Editing a nanobody against Ribonuclease VapC

The target is Ribonuclease VapC: MIADTDFLIDLMKRDTGARQKLRELEAEGIPVKIPAMAVLELYIGVGAEMSDDEEREVREILRPHPFVPMSDEISRIAGRRIGEGDTSKLKKNKGDAAIGATGEVEGEAVLTRNVDDFEAFGFDVETY

The starting nanobody, numbered sequentially along its chain, is: EVQLVESGGGLVQAGGSLRLSCVASGINFRMPIAAWYRQPPGNERDWVATIRGDGILYADSVKGRFTVSRDNAKNTLYLQMNSLEPEDTATYYCWDYFDFIWGQGTLVTVSS

The two are predicted to dock like this:
């Protein structure tokens, strides 16, 4: 599974659905992988108004999970899907495109509640 | 309600060993993602190790000296500490990822 940024934010907020989904995936031995774009988006929030304690929580949420760097292949897929987008919304949604392209390269679905945006790019999704 | 209780701390000579335990209170509790932290006197809490499934990550300062293990039947997380140094003196805490629960801590003092 590839984590959407909002899934990680929901874990930090102790969202019951996000925590339950992660427990299920861990019990099944299915890793939740962290795309580089999700780290970038979390650290926009860190730079904006997070306290030192909140930043520490971001580090702890990320620490146990495998990281997937932004490769050349991921970048090319993301850029193509943005360019193929039918609306100005899709052409502006670089974050979701990069996250979804990470899922495509890894052969895994994106774990998200924003199903419509990822499906509009043509990516596989799993909700929580 | 879940609670975490650390034990096994004490006074040990440099070069010695200790094994810490973290017992989760509650029947059928599991810690699929858990961690050890330590807080040296007068300093901030530092990450020591994290366990997720069968994978374990260690801080560079403890690699090769500390080992994390788990006994799911006893709901217990262990920290085996070998080749202890005075710099390892701290209160050691276990932490649960899912509920963000801390134990009360167990004090380890390493004398030179």
């Amino acid at each position: 599974m590839i984590a959407d940024t909002d899934f990680l934010i929901d874990l930090m907020k102790r969202d019951t659905g996000a925590r339950q989904k992660l427990r299920e995936l861990e019990a099944e031995g299915i890793p939740v992988k962290i795309p580089a774009m999700a780290v970038l988006e979390l650290y926009i929030g860190v730079g904006a108004e997070m306290s030192d304690d909140e930043e520490r929580e971001v580090r702890e949420i990320l620490r146990p999970h495998p990281f997937v760097p932004m490769s050349d292949e991921i970048s090319r897929i993301a850029g193509r899907r943005i360019g193929e987008g039918d609306t100005s919304k899709l052409k502006k949604n670089k974050g979701d495109a990069a996250i979804g392209a990470t899922g495509e390269v890894e052969g895994e679905a994106v774990l998200t509640r924003n199903v419509d945006d990822f499906e509009a790019f043509g990516f596989d999704v799993e909700t929580y | 309600e879940v609670q975490l209780v650390e034990s096994g701390g004490g006074l040990v000579q440099a070069g010695g060993s200790l094994r810490l335990s973290c017992v989760a209170s509650g029947i059928n509790f599991r810690m699929p993602i858990a961690a050890w932290y330590r807080q040296p006197p007068g300093n901030e809490r530092d990450w020591v190790a994290t366990i997720r499934g069968d994978g374990i990550l260690y801080a560079d300062s403890v690699k090769g000296r500390f080992t994390v293990s788990r006994d799911n039947a006893k709901n217990t997380l262990y920290l085996q500490m070998n080749s202890l140094e005075p710099e390892d003196t701290a209160t050691y805490y276990c932490w649960d990822y899912f509920d963000f629960i801390w134990g009360q801590g167990t004090l380890v003092t390493v004398s030179s």

All structures and binding outcomes here are computed predictions, with no measurements behind them.

1. If Y97L is introduced into the binder, binding is predicted to weaken greatly. In CDR3, Tyr97 rests against the target's Leu22, Ile61 and Pro64 and hydrogen bonds to His65 and the backbone of Ile61. Leucine is still hydrophobic but has neither the ring nor the hydroxyl, and the variant finds no reliable pose. The starting design remains the running best.

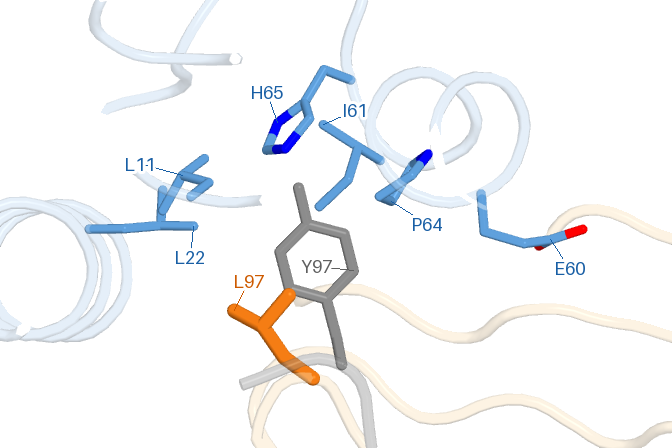
Y97L laid onto the earlier pose near target Leu22, Ile61, Pro64 and His65, with the old side chain gray, the new one orange and target residues blue. Each close-up shows one of several predicted models, with close polar atoms joined by dashes; the text counts only contacts that most of the models share.

2. Y97R likely disfavors complex formation, and heavily. Arginine can donate hydrogen bonds, but it brings a flexible, charged side chain to where the tyrosine ring meets the target's nonpolar Leu22 and Ile61. That is probably a poor trade, and the model cannot place the binder with confidence.

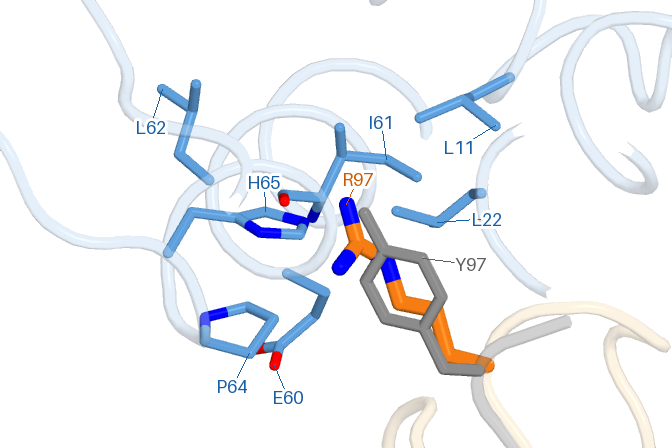
Y97R laid onto the earlier pose, with target Leu22, Ile61, Pro64 and His65.

3. The I33F variant looks like a far worse binder than the running best in the prediction. Ile33, in CDR1, fits against the target's Glu26 and Pro64. With phenylalanine there, no dependable complex emerges, perhaps because the ring is too bulky for that space.

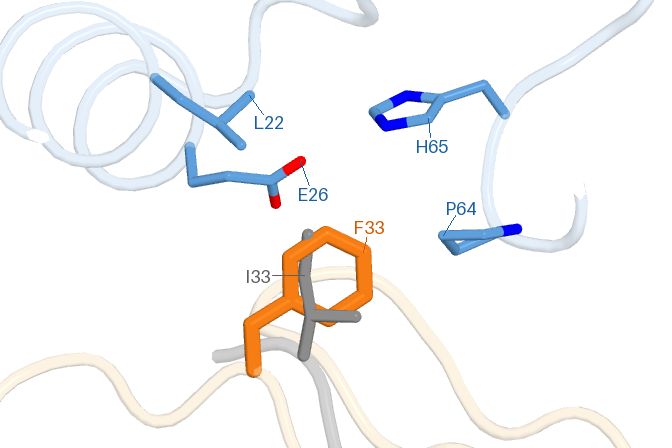
I33F beside target Leu22, Glu26, Pro64 and His65.

4. With R52E, the binder is a much weaker predicted hit than the running best. Arg52, in CDR2, forms a salt bridge with the target's Glu26, hydrogen bonds to the backbone of Pro64 and lies against both residues. Glutamate can make neither polar interaction and would be expected to repel Glu26. The pose becomes uncertain.

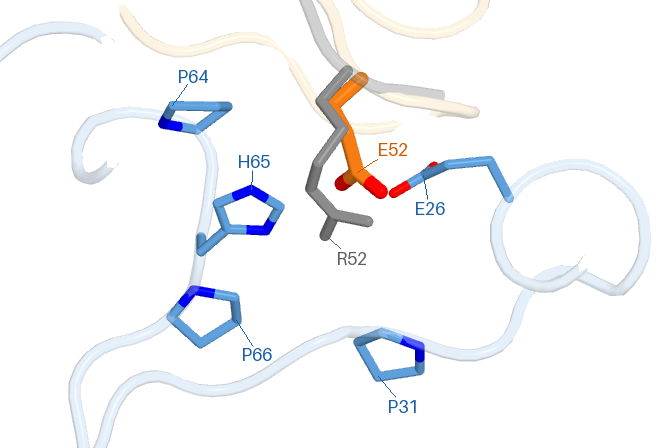
R52E with target Glu26, Pro64, His65 and Pro66.

5. Next is R52M, which is predicted to underperform the running best. Methionine is long and uncharged, so it avoids repelling the target's Glu26, which may be why the setback is smaller than with glutamate. Still, no convincing pose appears, suggesting that length cannot stand in for arginine's salt bridge and hydrogen bond.

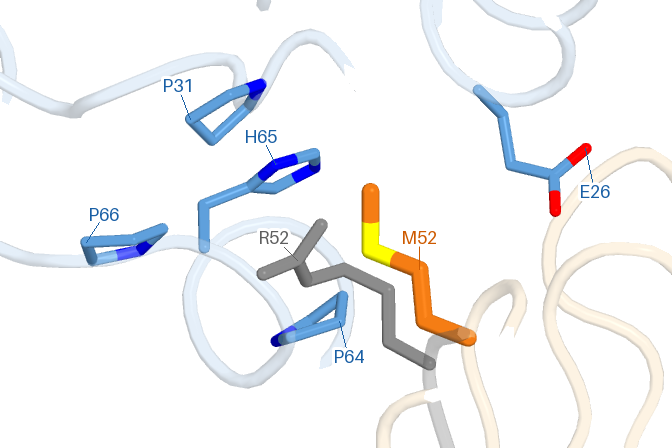
R52M with target Glu26, Pro64, His65 and Pro66.

6. The binder is altered by T50K and L57I, and its modelled grip loosens sharply. Both positions are in CDR2, where Thr50 touches the target's Pro64 and Leu57 its Arg63. Lysine adds length and positive charge near that arginine, while isoleucine moves a branch closer to the binder's backbone. Either could explain why the variant has no trustworthy pose.

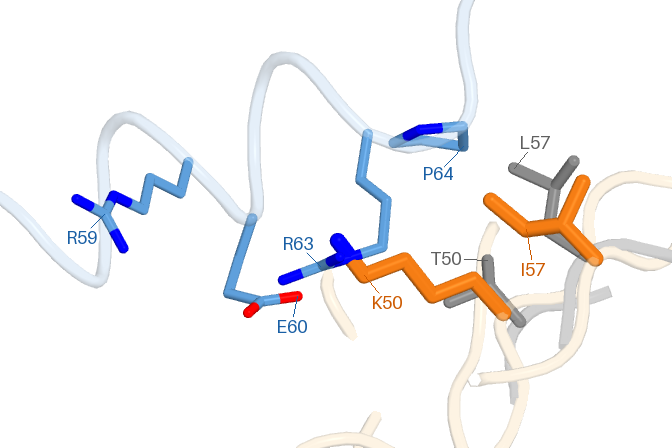
T50K and L57I laid onto the earlier pose, with target Arg59, Glu60, Arg63 and Pro64.

7. If the binder takes R30Q, binding is expected to stay about the same. This CDR1 position makes no lasting contact with the target as either arginine or glutamine, so its charge seems to matter little. The edit is not carried forward.

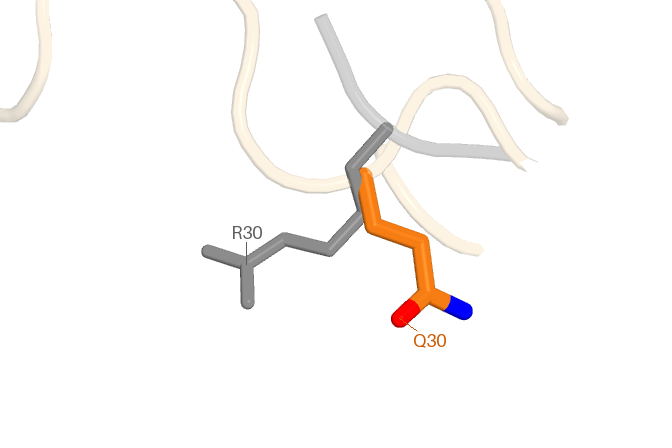
R30Q, with no target residue close enough to be drawn.

8. Y97N likely works strongly against complex formation. Asparagine can hydrogen bond, but it is probably too short to reach the target's Ile61 backbone and His65 as tyrosine does, and it offers little surface to Leu22 and Pro64. The binding pose is left unresolved.

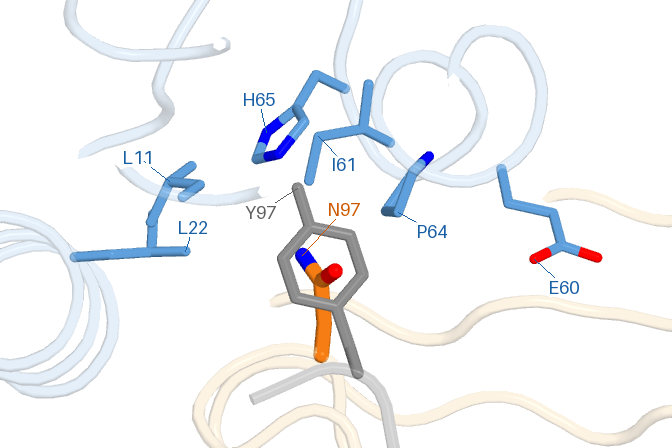
Y97N with target Leu22, Ile61, Pro64 and His65.

9. The G55H variant looks like a better binder than the running best, as modelled. Neither glycine nor histidine at this CDR2 position touches the target consistently, so the contacts do not explain the gain. G55H is carried forward in the new running best.

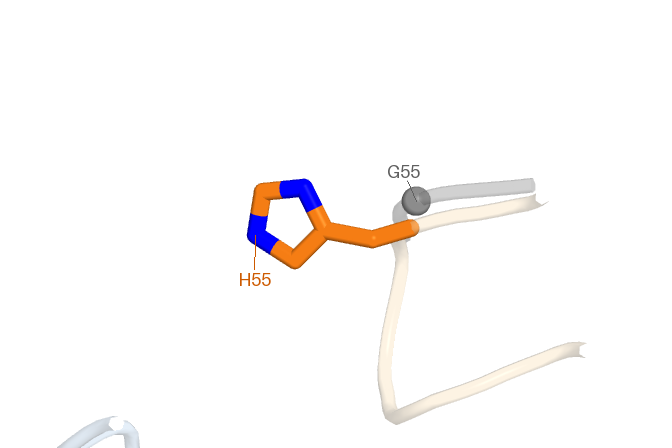
G55H, with no target residue near enough to be drawn.

10. With P32L, the binder is a stronger predicted hit than the running best. In CDR1, Pro32 only grazes the target's Glu26, whereas Leu32 settles against Arg23, Glu26 and Ala27 along a helix. Even charged residues have nonpolar stems, and leucine's longer reach probably lets it cover them. P32L joins G55H in the running best.

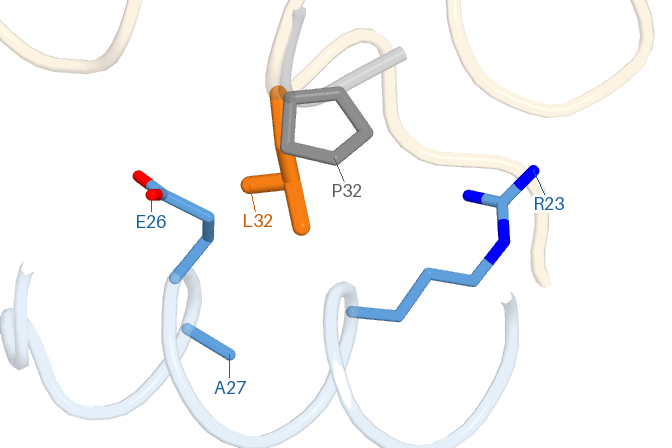
P32L beside target Arg23, Glu26 and Ala27.

11. Together, A34M and F98L are predicted to outperform the running best. Position 34, in CDR1, has no steady contact with the target before or after. In CDR3, Leu98 keeps phenylalanine's packing against the target's Leu22 and Arg23, and its backbone makes a hydrogen bond to Arg19 that the running best lacks. Meanwhile, the binder's Leu32 loses touch with target Ala27, and its Phe100 with target Glu57. The smaller leucine may let CDR3 sit better, but neither edit can be credited alone. Both are kept.

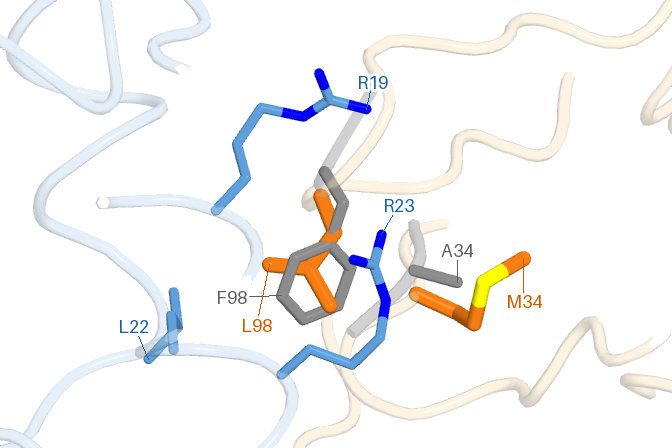
F98L and A34M, with target Arg19, Leu22 and Arg23.

12. The binder receives R52S, and its predicted hold becomes much looser. Serine still hydrogen bonds to the target's Glu26, but gives up the salt bridge, the bond to the Pro64 backbone and the packing against Glu26, Pro64 and Pro66. The binder's Leu57 also leaves target Arg63. Contacts gained from binder Trp95 to Glu60 and from Phe100 to Glu57 do not compensate. This position seems to need arginine's reach and charge together.

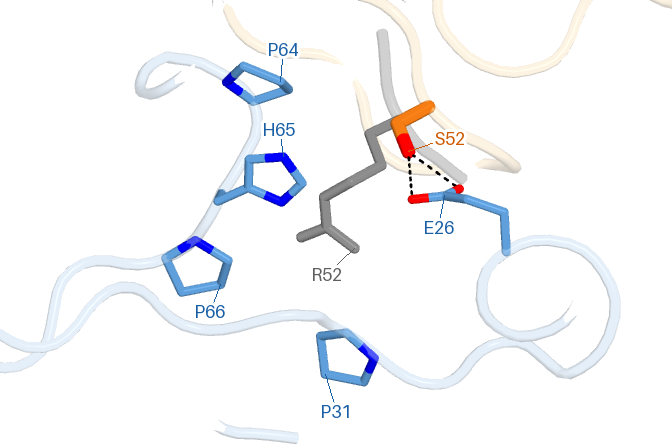
R52S with target Glu26, Pro64, His65 and Pro66.

13. If L57E and W95K are introduced, binding is predicted to fall off steeply. Glu57 of the binder only brushes the target's Arg63, where leucine packed. In CDR3, Trp95 has no steady contact in the running best, while Lys95 forms a salt bridge with the target's Glu60. Elsewhere, binder Leu32 stops packing against Glu26, and Arg52 against Pro64. A new salt bridge does not ensure a better interface, though the blame cannot be assigned to either edit.

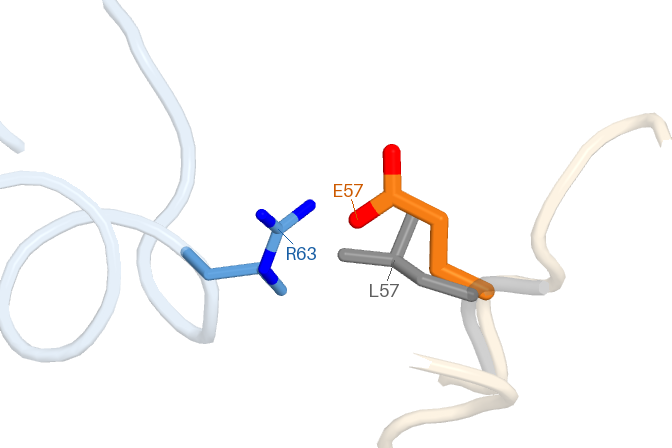
L57E beside target Arg63.

14. Pairing I33Y with L57Y likely puts complex formation at a severe disadvantage. Large rings replace Ile33, which meets the target's Glu26 and Pro64, and Leu57, which meets Arg63. The model settles on no clear pose. Crowding at position 33 would agree with the I33F result, but L57Y may contribute too.

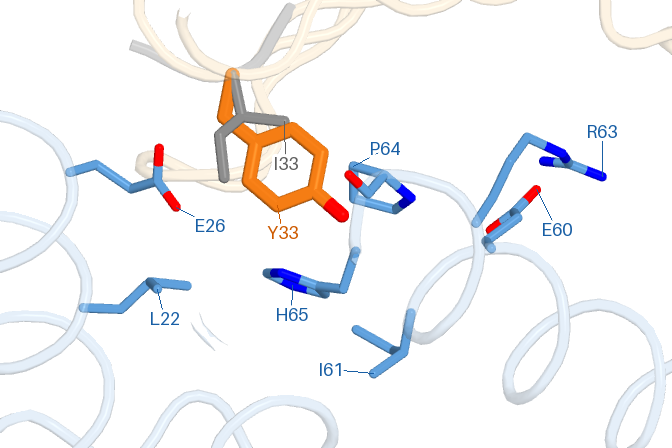
I33Y laid onto the earlier pose, with target Leu22, Glu26, Pro64 and His65.

15. The Y97K variant looks, in the model, like a much poorer binder than the running best. Lysine has length and a hydrogen bond donor, but no flat face for the target's Leu22, Ile61 and Pro64, and its charge would be costly to bury. As with arginine, no credible pose is found.

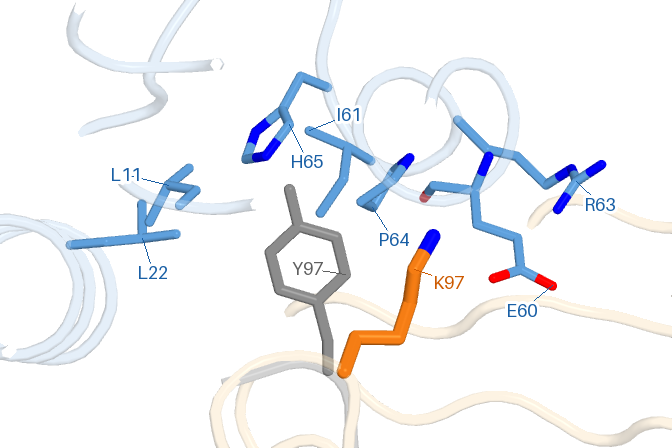
Y97K laid onto the earlier pose, with target Leu22, Ile61, Pro64 and His65.

16. With I33L and Y97P, the binder is a far weaker predicted hit than the running best. Leu33 preserves the contacts with the target's Glu26 and Pro64, but Pro97 touches only Pro64, losing tyrosine's other packing and its hydrogen bonds. The binder's Arg52 loses its salt bridge and hydrogen bond, and Leu32 shifts from target Arg23 to Ala27. Binder Glu44 gains a salt bridge to Arg59 and Trp95 meets Glu60, without rescuing the result. Earlier variants make Y97P the likelier cause, though it is not isolated here.

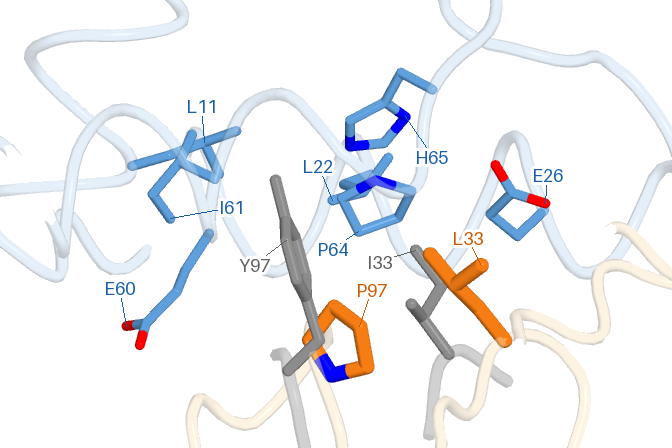
Y97P and I33L, with target Leu22, Glu26, Ile61, Pro64 and His65.

17. The combination of L57P and Y97H is predicted to fall short of the running best. Pro57 makes only glancing contact with the target's Arg63. His97 still lies against Ile61 and Pro64, but lacks the Leu22 contact and tyrosine's hydrogen bonds. The binder's His55 now touches Pro64 and hydrogen bonds to the Arg63 backbone, and Phe100 meets target Arg19. The loss is milder than in the other position 97 variants, perhaps because an aromatic ring remains, although L57P clouds the comparison.

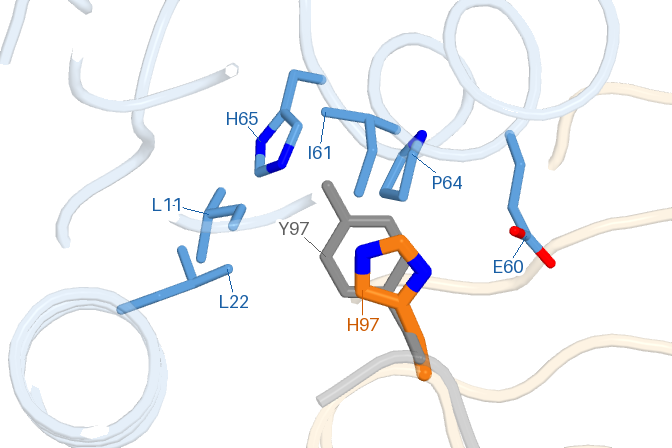
Y97H with target Leu22, Ile61, Pro64 and His65.

18. The binder is changed by L32A, and its computed grip slackens. Leucine lies against the target's Arg23 and Glu26, while alanine makes no consistent contact. The neighboring binder residue Met31 picks up target Ala27, but not to equal effect. Together with P32L, this suggests that position 32 needs a side chain long enough to reach the helix.

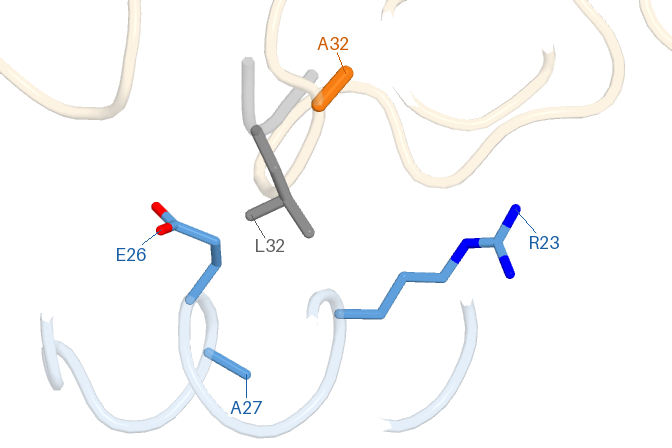
L32A beside target Arg23, Glu26 and Ala27.

The best design overall is variant 11, which carries P32L, A34M, G55H and F98L. It has a confidently modelled interface and is predicted to bind far better than the starting nanobody.

Its sequence is: EVQLVESGGGLVQAGGSLRLSCVASGINFRMLIMAWYRQPPGNERDWVATIRGDHILYADSVKGRFTVSRDNAKNTLYLQMNSLEPEDTATYYCWDYLDFIWGQGTLVTVSS

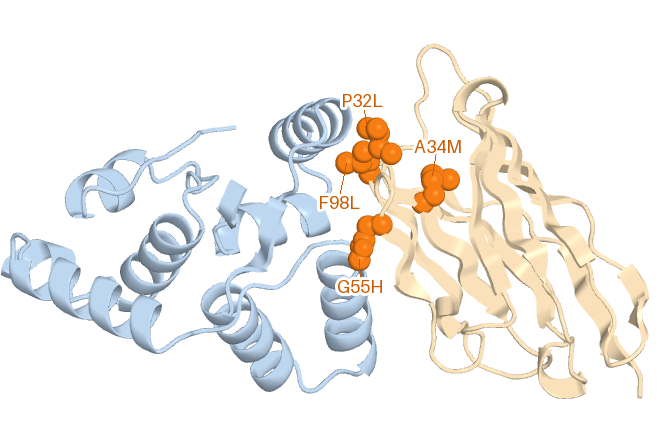
The whole final complex, with the target pale blue, the binder pale orange and side chains that differ from the start shown as orange spheres.

Against this target, the predictions favor a binder built around Tyr97 and Arg52. Tyrosine supplies a ring for the target's Leu22, Ile61 and Pro64, along with hydrogen bonds to His65 and the Ile61 backbone. Arginine supplies a long, positive side chain that pairs with Glu26 and reaches the Pro64 backbone. Every variant that replaces either one fares worse.

Around them, the predictions favor medium-sized aliphatic side chains: Leu32 against the target's Arg23 and Glu26, and Ile33 against Glu26 and Pro64. Leu98 suits Leu22 and Arg23, though its benefit is only seen together with Met34. His55 helps without an evident contact.

The rest of the modelled interface has binder Tyr37, Trp47 and Leu57 at the target's Arg63, Thr50 at Pro64, Asp99 in salt bridges with Arg19 and Arg23, and Phe100 against Arg14 and Ile61. None of these binder residues is changed on its own, so their individual needs are less certain.

The predictions argue against aromatic bulk at position 33, a short side chain at 32, a neutral or negative one at 52, and trading Tyr97 for a residue that offers only packing or only polar contacts.